Client: The target is a bacterial sensory transduction regulator: MKVFKSLLAVSALSLIMTSGCTVAGDSDAGIIKTLSADQLMEVLSKEGLVPEKTKETVIRVKMDQVGVLFFVSDSKENIQAYAGFESDNTTCAKVNQWNADKRFSRAYLDDDDDPVIELDLDLEGGITQERLIDFITTVRHSVVGFKKHIYD

The starting minibinder is: QRDDDRDRLFERKLARVFRRLRRRARKRKGGNPREAAFVERTLSLLYKALSRDENLTDADILAVIRAAKAEGVDPELVQDLVEVLEEIARAQ

The predicted pose of the binder on its target:
């Protein structure tokens, strides 16, 4: 990786923003059957977020100080949101309580015993733009709520 | 299915091991802001390179180790950094 030479030299950072705007979905009449990462970027930006596409299938975004990753499947028929948290003492029982009490997400401890929450949206059969925006809202509420749950 | 999930699984692993390294830097002796800043710069540069599908090589790991030692980073944190970098390299 040629980029590590900069650790030994100058620490000045230049940010280059690329505007790759595409219209959401390839469907007619407002029905979304597939969603690319570029299309999801546009939706997230319209919702007032500041997303960054880091790969053709991966988006990073902050939601109320929570770092969230969005993954777009290769078929573009599935979206997953992921958030992981540092925790010293979150138990399986604590996480299980969340799963028992809350809908629309799944939470677990990863291999480093850190709590993780994930949400999925399946585009099979087509969805509306309103459904997609509601999913993004649900992601935000869920990751913020889960953070409060595990640190409470 | 193998190729469909590769980026997602790799990115989740990156997020996990980056969290581990940040946690170890934060918990050291009340936290050293200089070491924390070094870790954040290193992870930012690493993430950008990995996002361009560049592989982490032994030469890259050695360059990071030399930079950490030149910055005066505590040897235990340097070892944690090496372990994370080697785990990433194996996952590629």
């Amino acid at each position: 990786m040629k980029v590590f030479k900069s650790l030994l030299a100058v620490s000045a950072l230049s940010l280059i923003m690329t505007s790759g705007c595409t219209v959401a979905g390839d469907s007619d009449a407002g029905i979304i059957k597939t969603l690319s990462a570029d299309q999801l970027m546009e939706v997230l930006s319209k919702e007032g977020l500041v997303p960054e596409k880091t790969k053709e299938t991966v988006i990073r975004v902050k939601m109320d100080q929570v770092g969230v990753l969005f993954f777009v499947s290769d078929s573009k028929e599935n979206i997953q949101a992921y958030a992981g948290f540092e925790s010293d003492n979150t138990t399986c029982a604590k996480v299980n309580q969340w799963n028992a009490d809350k809908r629309f997400s799944r939470a677990y401890l990863d291999d480093d015993d850190d709590p993780v929450i994930e949400l999925d949206l399946d585009l099979e059969g087509g969805i509306t733009q309103e459904r997609l925006i509601d999913f993004i809202t649900t992601v935000r509420h869920s990751v913020v709520g889960f953070k409060k749950h595990i640190y409470d | 299915q193998r190729d469909d999930d590769r980026d997602r699984l790799f990115e989740r692993k990156l997020a996990r091991v980056f969290r581990r390294l940040r946690r170890r830097a934060r918990k050291r002796k009340g936290g050293n802001p200089r070491e924390a800043a070094f870790v954040e710069r290193t992870l930012s540069l690493l993430y950008k390179a990995l996002s361009r599908d560049e592989n982490l090589t032994d030469a890259d790991i050695l360059a990071v180790i030399r930079a950490a030692k030149a910055e005066g980073v505590d040897p235990e944190l340097v070892q944690d950094l090496v372990e994370v970098l080697e785990e990433i390299a194996r996952a590629q």

Consultant: All structures and binding effects here are computed predictions that would need confirming by experiment.

Client: Does E11N+R19K hurt the binder's binding?

Consultant: Yes, it is predicted to hurt badly. In the starting design, binder Glu11 rests against target Val58 and Phe71. Binder Arg19 lies along target Gly84, Phe85 and Glu86, hydrogen-bonds to Tyr82, and forms salt bridges with Asp110 and Asp114. The variant has no reliable bound structure. Lysine may be unable to reproduce the network of arginine's broad guanidinium group, but either mutation could be responsible.

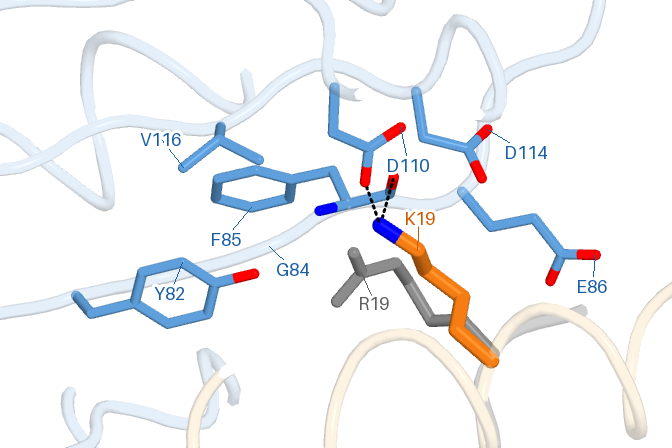
R19K is shown with the old side chain gray, the new one orange, and target residues including Tyr82, Asp110 and Asp114 blue. The close-ups each come from a single predicted structure, whose polar contacts are dashed; some don't hold up in repeat predictions, and the text doesn't count them.

Client: Weaker or stronger: the binder with R52A?

Consultant: Neither, by prediction. Binder position 52, on helix 2, makes no lasting target contact as arginine or alanine, which probably explains the tolerance. Binder Leu45 loses touch with target Val3 at no apparent cost. The starting design remains the current lead.

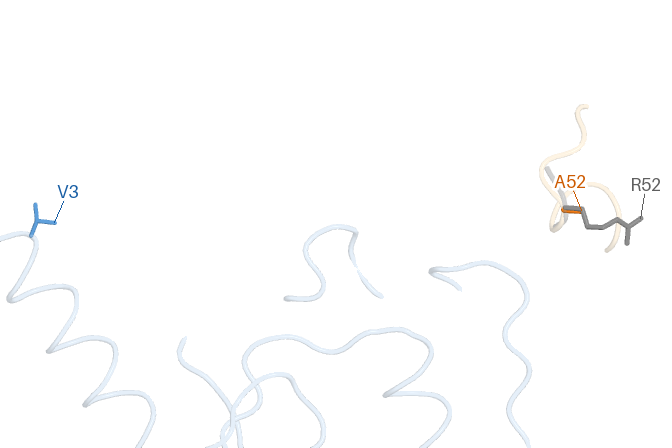
R52A is shown with target Val3.

Client: Quick question: does R23W make the binder bind better?

Consultant: No, modelled binding is far worse. Binder Arg23 forms a salt bridge with target Asp114, whereas tryptophan lies against Glu86 and Asp88, offering those acids no opposite charge. Binder Ala15's packing and Arg19's hydrogen bond with target Tyr82 also disappear, as does binder Lys27's bridge to target Asp88. The bulky ring seems to unsettle its neighbours.

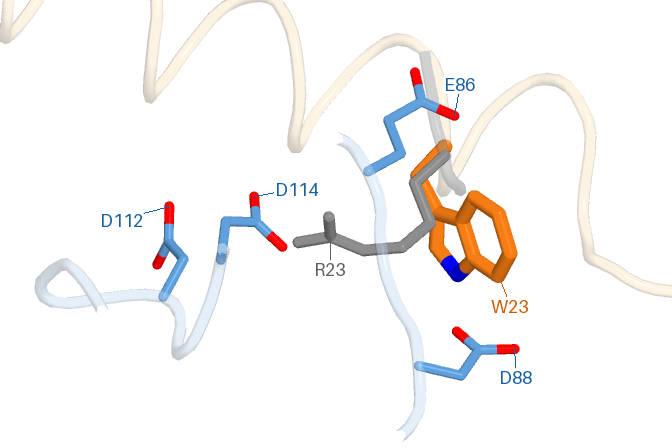
R23W is shown with target Glu86, Asp88, Asp112 and Asp114.

Client: Would you expect R8L to help this binder engage the target?

Consultant: No, I would expect it to hinder engagement. Leucine touches target Phe71 and Gln80 just as binder Arg8 does, so the local contacts don't explain the loss. Elsewhere, binder Asp3 gains a hydrogen bond to target Ser75's backbone, but binder Asp7 approaches the like-charged target Asp74, and binder Arg19 loses its hydrogen bond to target Tyr82. The cost may be indirect.

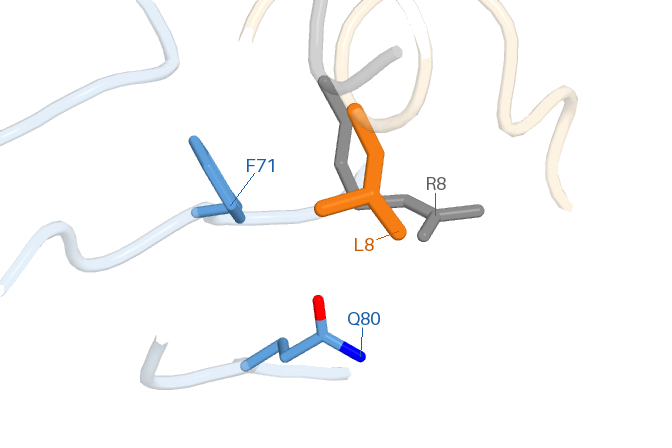
R8L is shown with target Phe71 and Gln80.

Client: What's the likely effect of E11W+R16Y?

Consultant: Likely no real change in predicted binding. Binder Trp11 keeps glutamate's contacts with target Val58 and Phe71 and also reaches Thr54 and Lys55. Binder Tyr16 still lies against target Asp110, Asp111 and Asp112, but trades arginine's salt bridge to Asp112 for a hydrogen bond to Asp111. Extra packing may offset the lost charge pair, or both mutations may be neutral. Neither is kept.

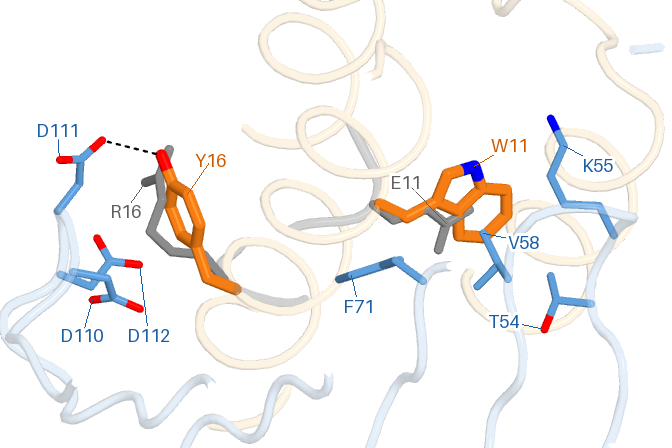
E11W+R16Y is shown with target Thr54, Lys55, Val58, Phe71 and Asp110 through Asp112.

Client: Does D4S hurt binding?

Consultant: No, computed binding is essentially unchanged. Binder Asp4 has no stable partner, while serine nestles against target Thr57, Ser73 and Asp74 and hydrogen-bonds with Asp74. However, the binder shifts: its Asp7 gains packing against target Lys55 but loses a hydrogen bond to Thr57, and its Leu45 leaves target Val3 and Leu7. Gains and losses may cancel, and the starting design stays.

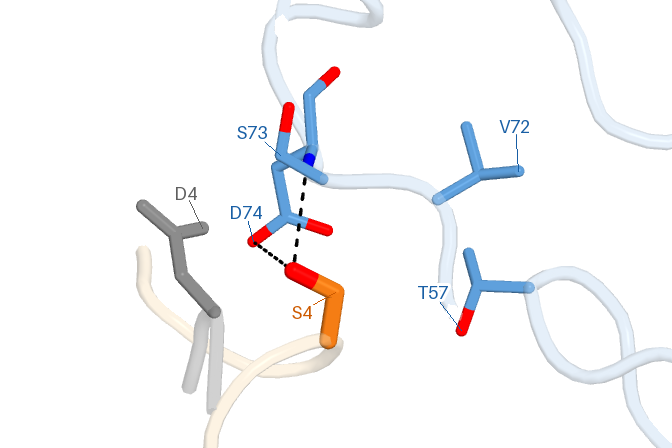
D4S is shown with target Thr57, Ser73 and Asp74, with the old binder superimposed on the new pose.

Client: Weaker or stronger: the binder with D4A+R23K?

Consultant: Stronger in the predictions, and this becomes the current lead. Unlike aspartate, binder Ala4 tucks against target Thr57, Ser73 and Asp74, its backbone hydrogen-bonding to Asp74. Binder Lys23 retains arginine's salt bridge to target Asp114, adds one to Asp88 and touches Glu86. A small neutral residue plausibly suits the acidic loop, and a flexible positive one the cluster of acids, but neither mutation can be credited alone.

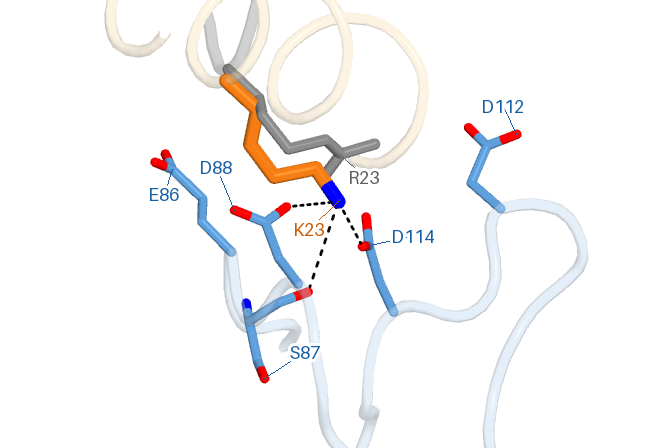
R23K is shown with target Glu86, Asp88, Asp112 and Asp114.

Client: Does E11Q+R16E make it bind the target better?

Consultant: No, it is predicted to bind worse than the current lead. Binder Gln11 preserves the packing against target Val58 and Phe71. Binder Glu16, though, gives up arginine's salt bridge to target Asp112 and puts negative charge beside Asp110 and Asp111. Repulsion is a plausible cause, although the two mutations aren't separated.

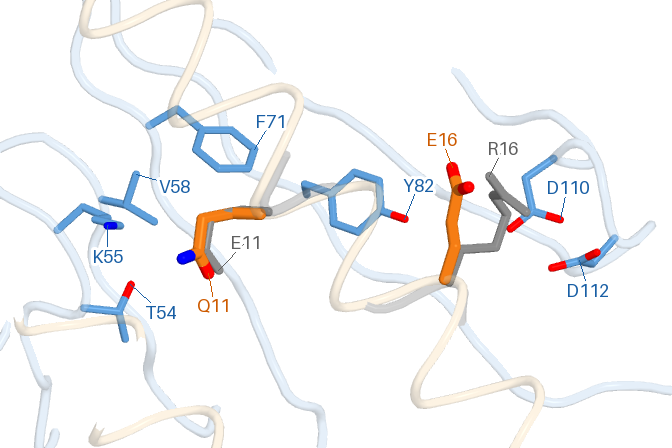
E11Q+R16E is shown with target residues including Val58, Phe71, Asp110 and Asp112.

Client: Would you expect R19Y to help engagement?

Consultant: No, it is expected to hinder engagement severely. The variant has no dependable placement on the target, so its contacts are unknown. Tyrosine cannot replace binder Arg19's salt bridges to target Asp110 and Asp114, and this lone mutation suggests that the arginine is an anchor.

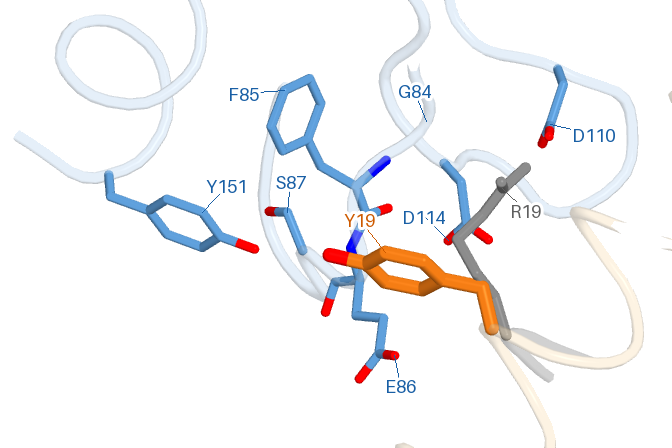
R19Y is overlaid on the earlier design's pose, with target residues including Phe85, Glu86, Asp110 and Asp114.

Client: What's the likely effect of R12K?

Consultant: Likely a gain in modelled binding, so it joins D4A+R23K in the current lead. Binder Lys12 keeps arginine's packing against target Phe71 and Tyr82 and its salt bridge to Glu118, while its hydrogen bond moves from target Tyr108 to Gln80. The slimmer side chain may fit this part of the sheet better while supplying the same charge.

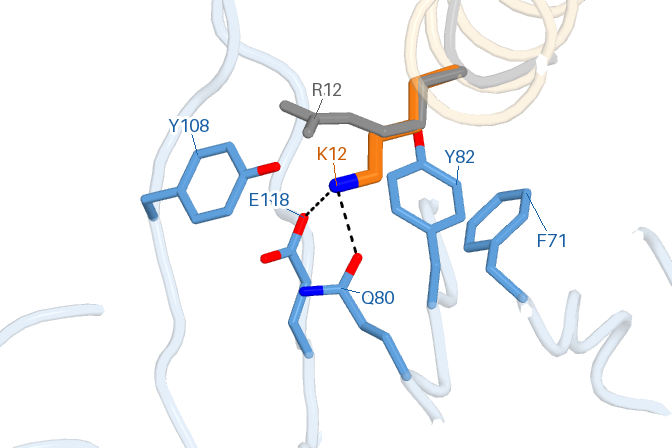
R12K is shown with target Phe71, Gln80, Tyr82, Tyr108 and Glu118.

Client: Does R20E hurt binding?

Consultant: Yes, predicted binding drops. Binder Arg20 forms a salt bridge with target Asp112. Glutamate still touches that residue, but brings a like charge close to both it and target Asp114, presumably turning attraction into repulsion.

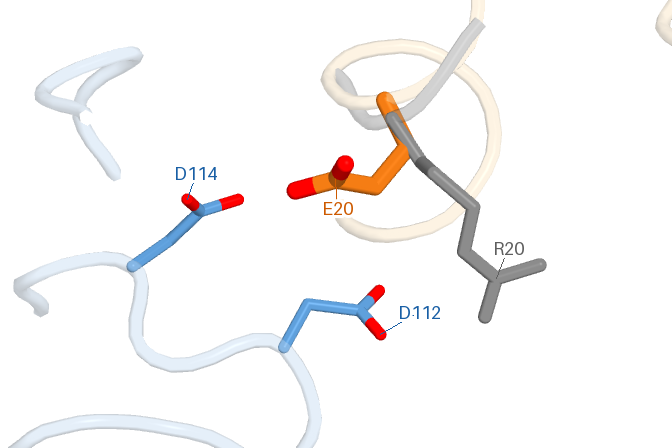
R20E is shown with target Asp112 and Asp114.

Client: Weaker or stronger: the binder with R26K?

Consultant: Neither, as computed. Arginine and lysine at binder position 26 both pair with target Glu86, suggesting that either positive side chain serves. The current lead keeps arginine.

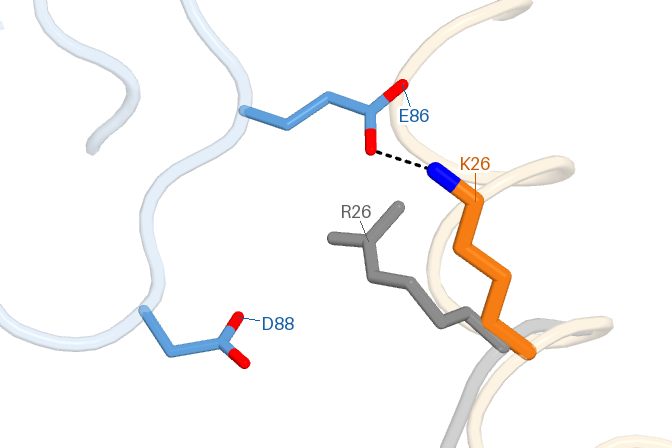
R26K is shown with target Glu86 and Asp88.

Client: Does K12Y+R19E make it bind better?

Consultant: No, predicted binding is far worse, and no trustworthy bound arrangement emerges. The mutations remove the charge that binder Lys12 offers target Glu118 and reverse the one that binder Arg19 offers target Asp110 and Asp114. Given R19Y, losing the arginine might be enough, so the effect of K12Y itself is unclear.

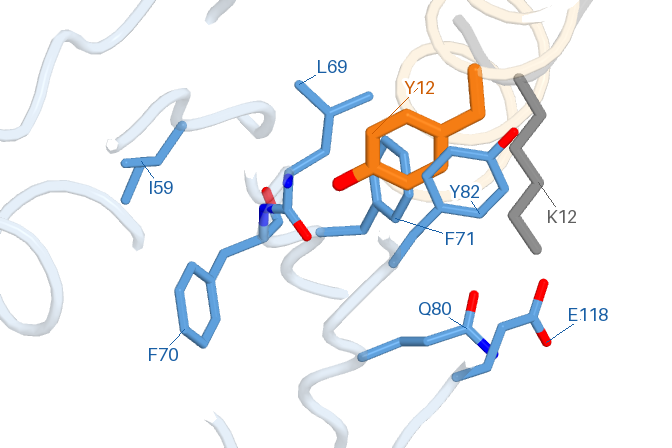
K12Y is overlaid on the earlier design's pose, with target residues including Phe71, Gln80, Tyr82 and Glu118.

Client: Would you expect R19N+R22H to help engagement?

Consultant: No, I would expect a large loss. Binder Asn19 touches target Glu86 and hydrogen-bonds to Phe85's backbone, but lacks arginine's links to Tyr82, Asp110 and Asp114. Binder position 22 only grazes target Glu86, before and after. Salt bridges from binder Asp7 to target Lys55 and binder Lys23 to target Asp88 also vanish. The short, neutral asparagine is the likelier cause, though it isn't isolated.

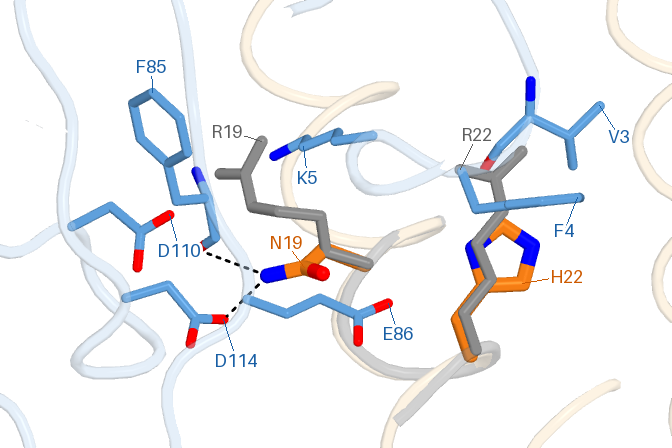
R19N+R22H is shown with target residues including Phe85, Glu86, Asp110 and Asp114.

Client: What's the likely effect of L45Q?

Consultant: Likely no real change in computed binding, so it isn't kept. Binder Leu45 has no persistent target contact in the current lead, and glutamine makes none either, which probably explains the result. Binder Asp53 loses its salt bridge to target Lys55 without evident penalty.

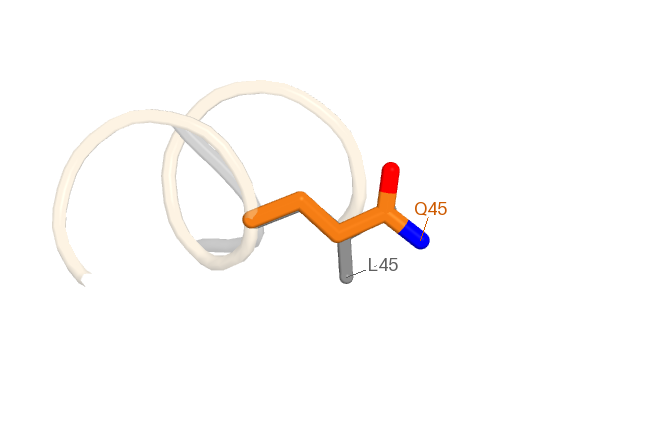
L45Q is shown with no target residue near enough to draw.

Client: Which design comes out best overall?

Consultant: The one carrying D4A+R12K+R23K, which has a confidently modelled interface and is predicted to bind better than the start: QRDADRDRLFEKKLARVFRRLRKRARKRKGGNPREAAFVERTLSLLYKALSRDENLTDADILAVIRAAKAEGVDPELVQDLVEVLEEIARAQ

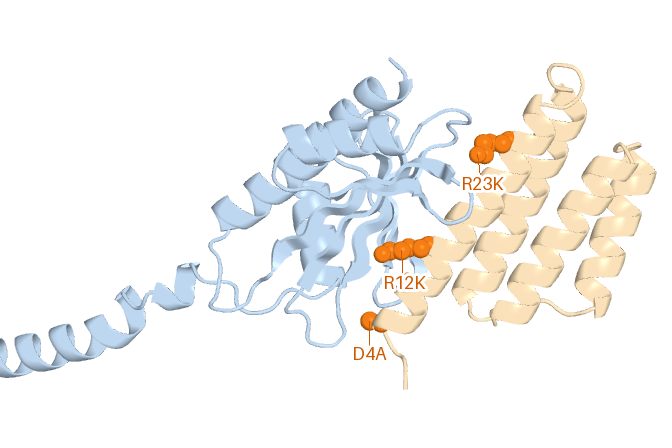
The whole final complex is shown with the target pale blue, the binder pale orange, and the side chains of D4A+R12K+R23K as orange spheres.

Client: What does this target want from a binder?

Consultant: The predictions favor a helix that presents positive side chains to the target's acids. On binder helix 1, Arg19 appears central, reaching target Tyr82, Asp110 and Asp114, and every variant replacing it fares far worse. Lysine is preferred at binder position 12, beside target Phe71, Tyr82 and Glu118. Small, neutral Ala4 and positive Lys23 are favored together on the binder.

Binder Arg16, Arg20, Arg26 and Lys27 extend the charge pairing, with lysine equally acceptable at 26, and Arg8 is preferred over leucine against target Phe71. Binder positions 45 and 52 tolerate the mutations tried. The predictions argue against replacing binder Arg19, putting a bulky aromatic at 23, or placing acids at 20 and probably 16, where they face the target's aspartates.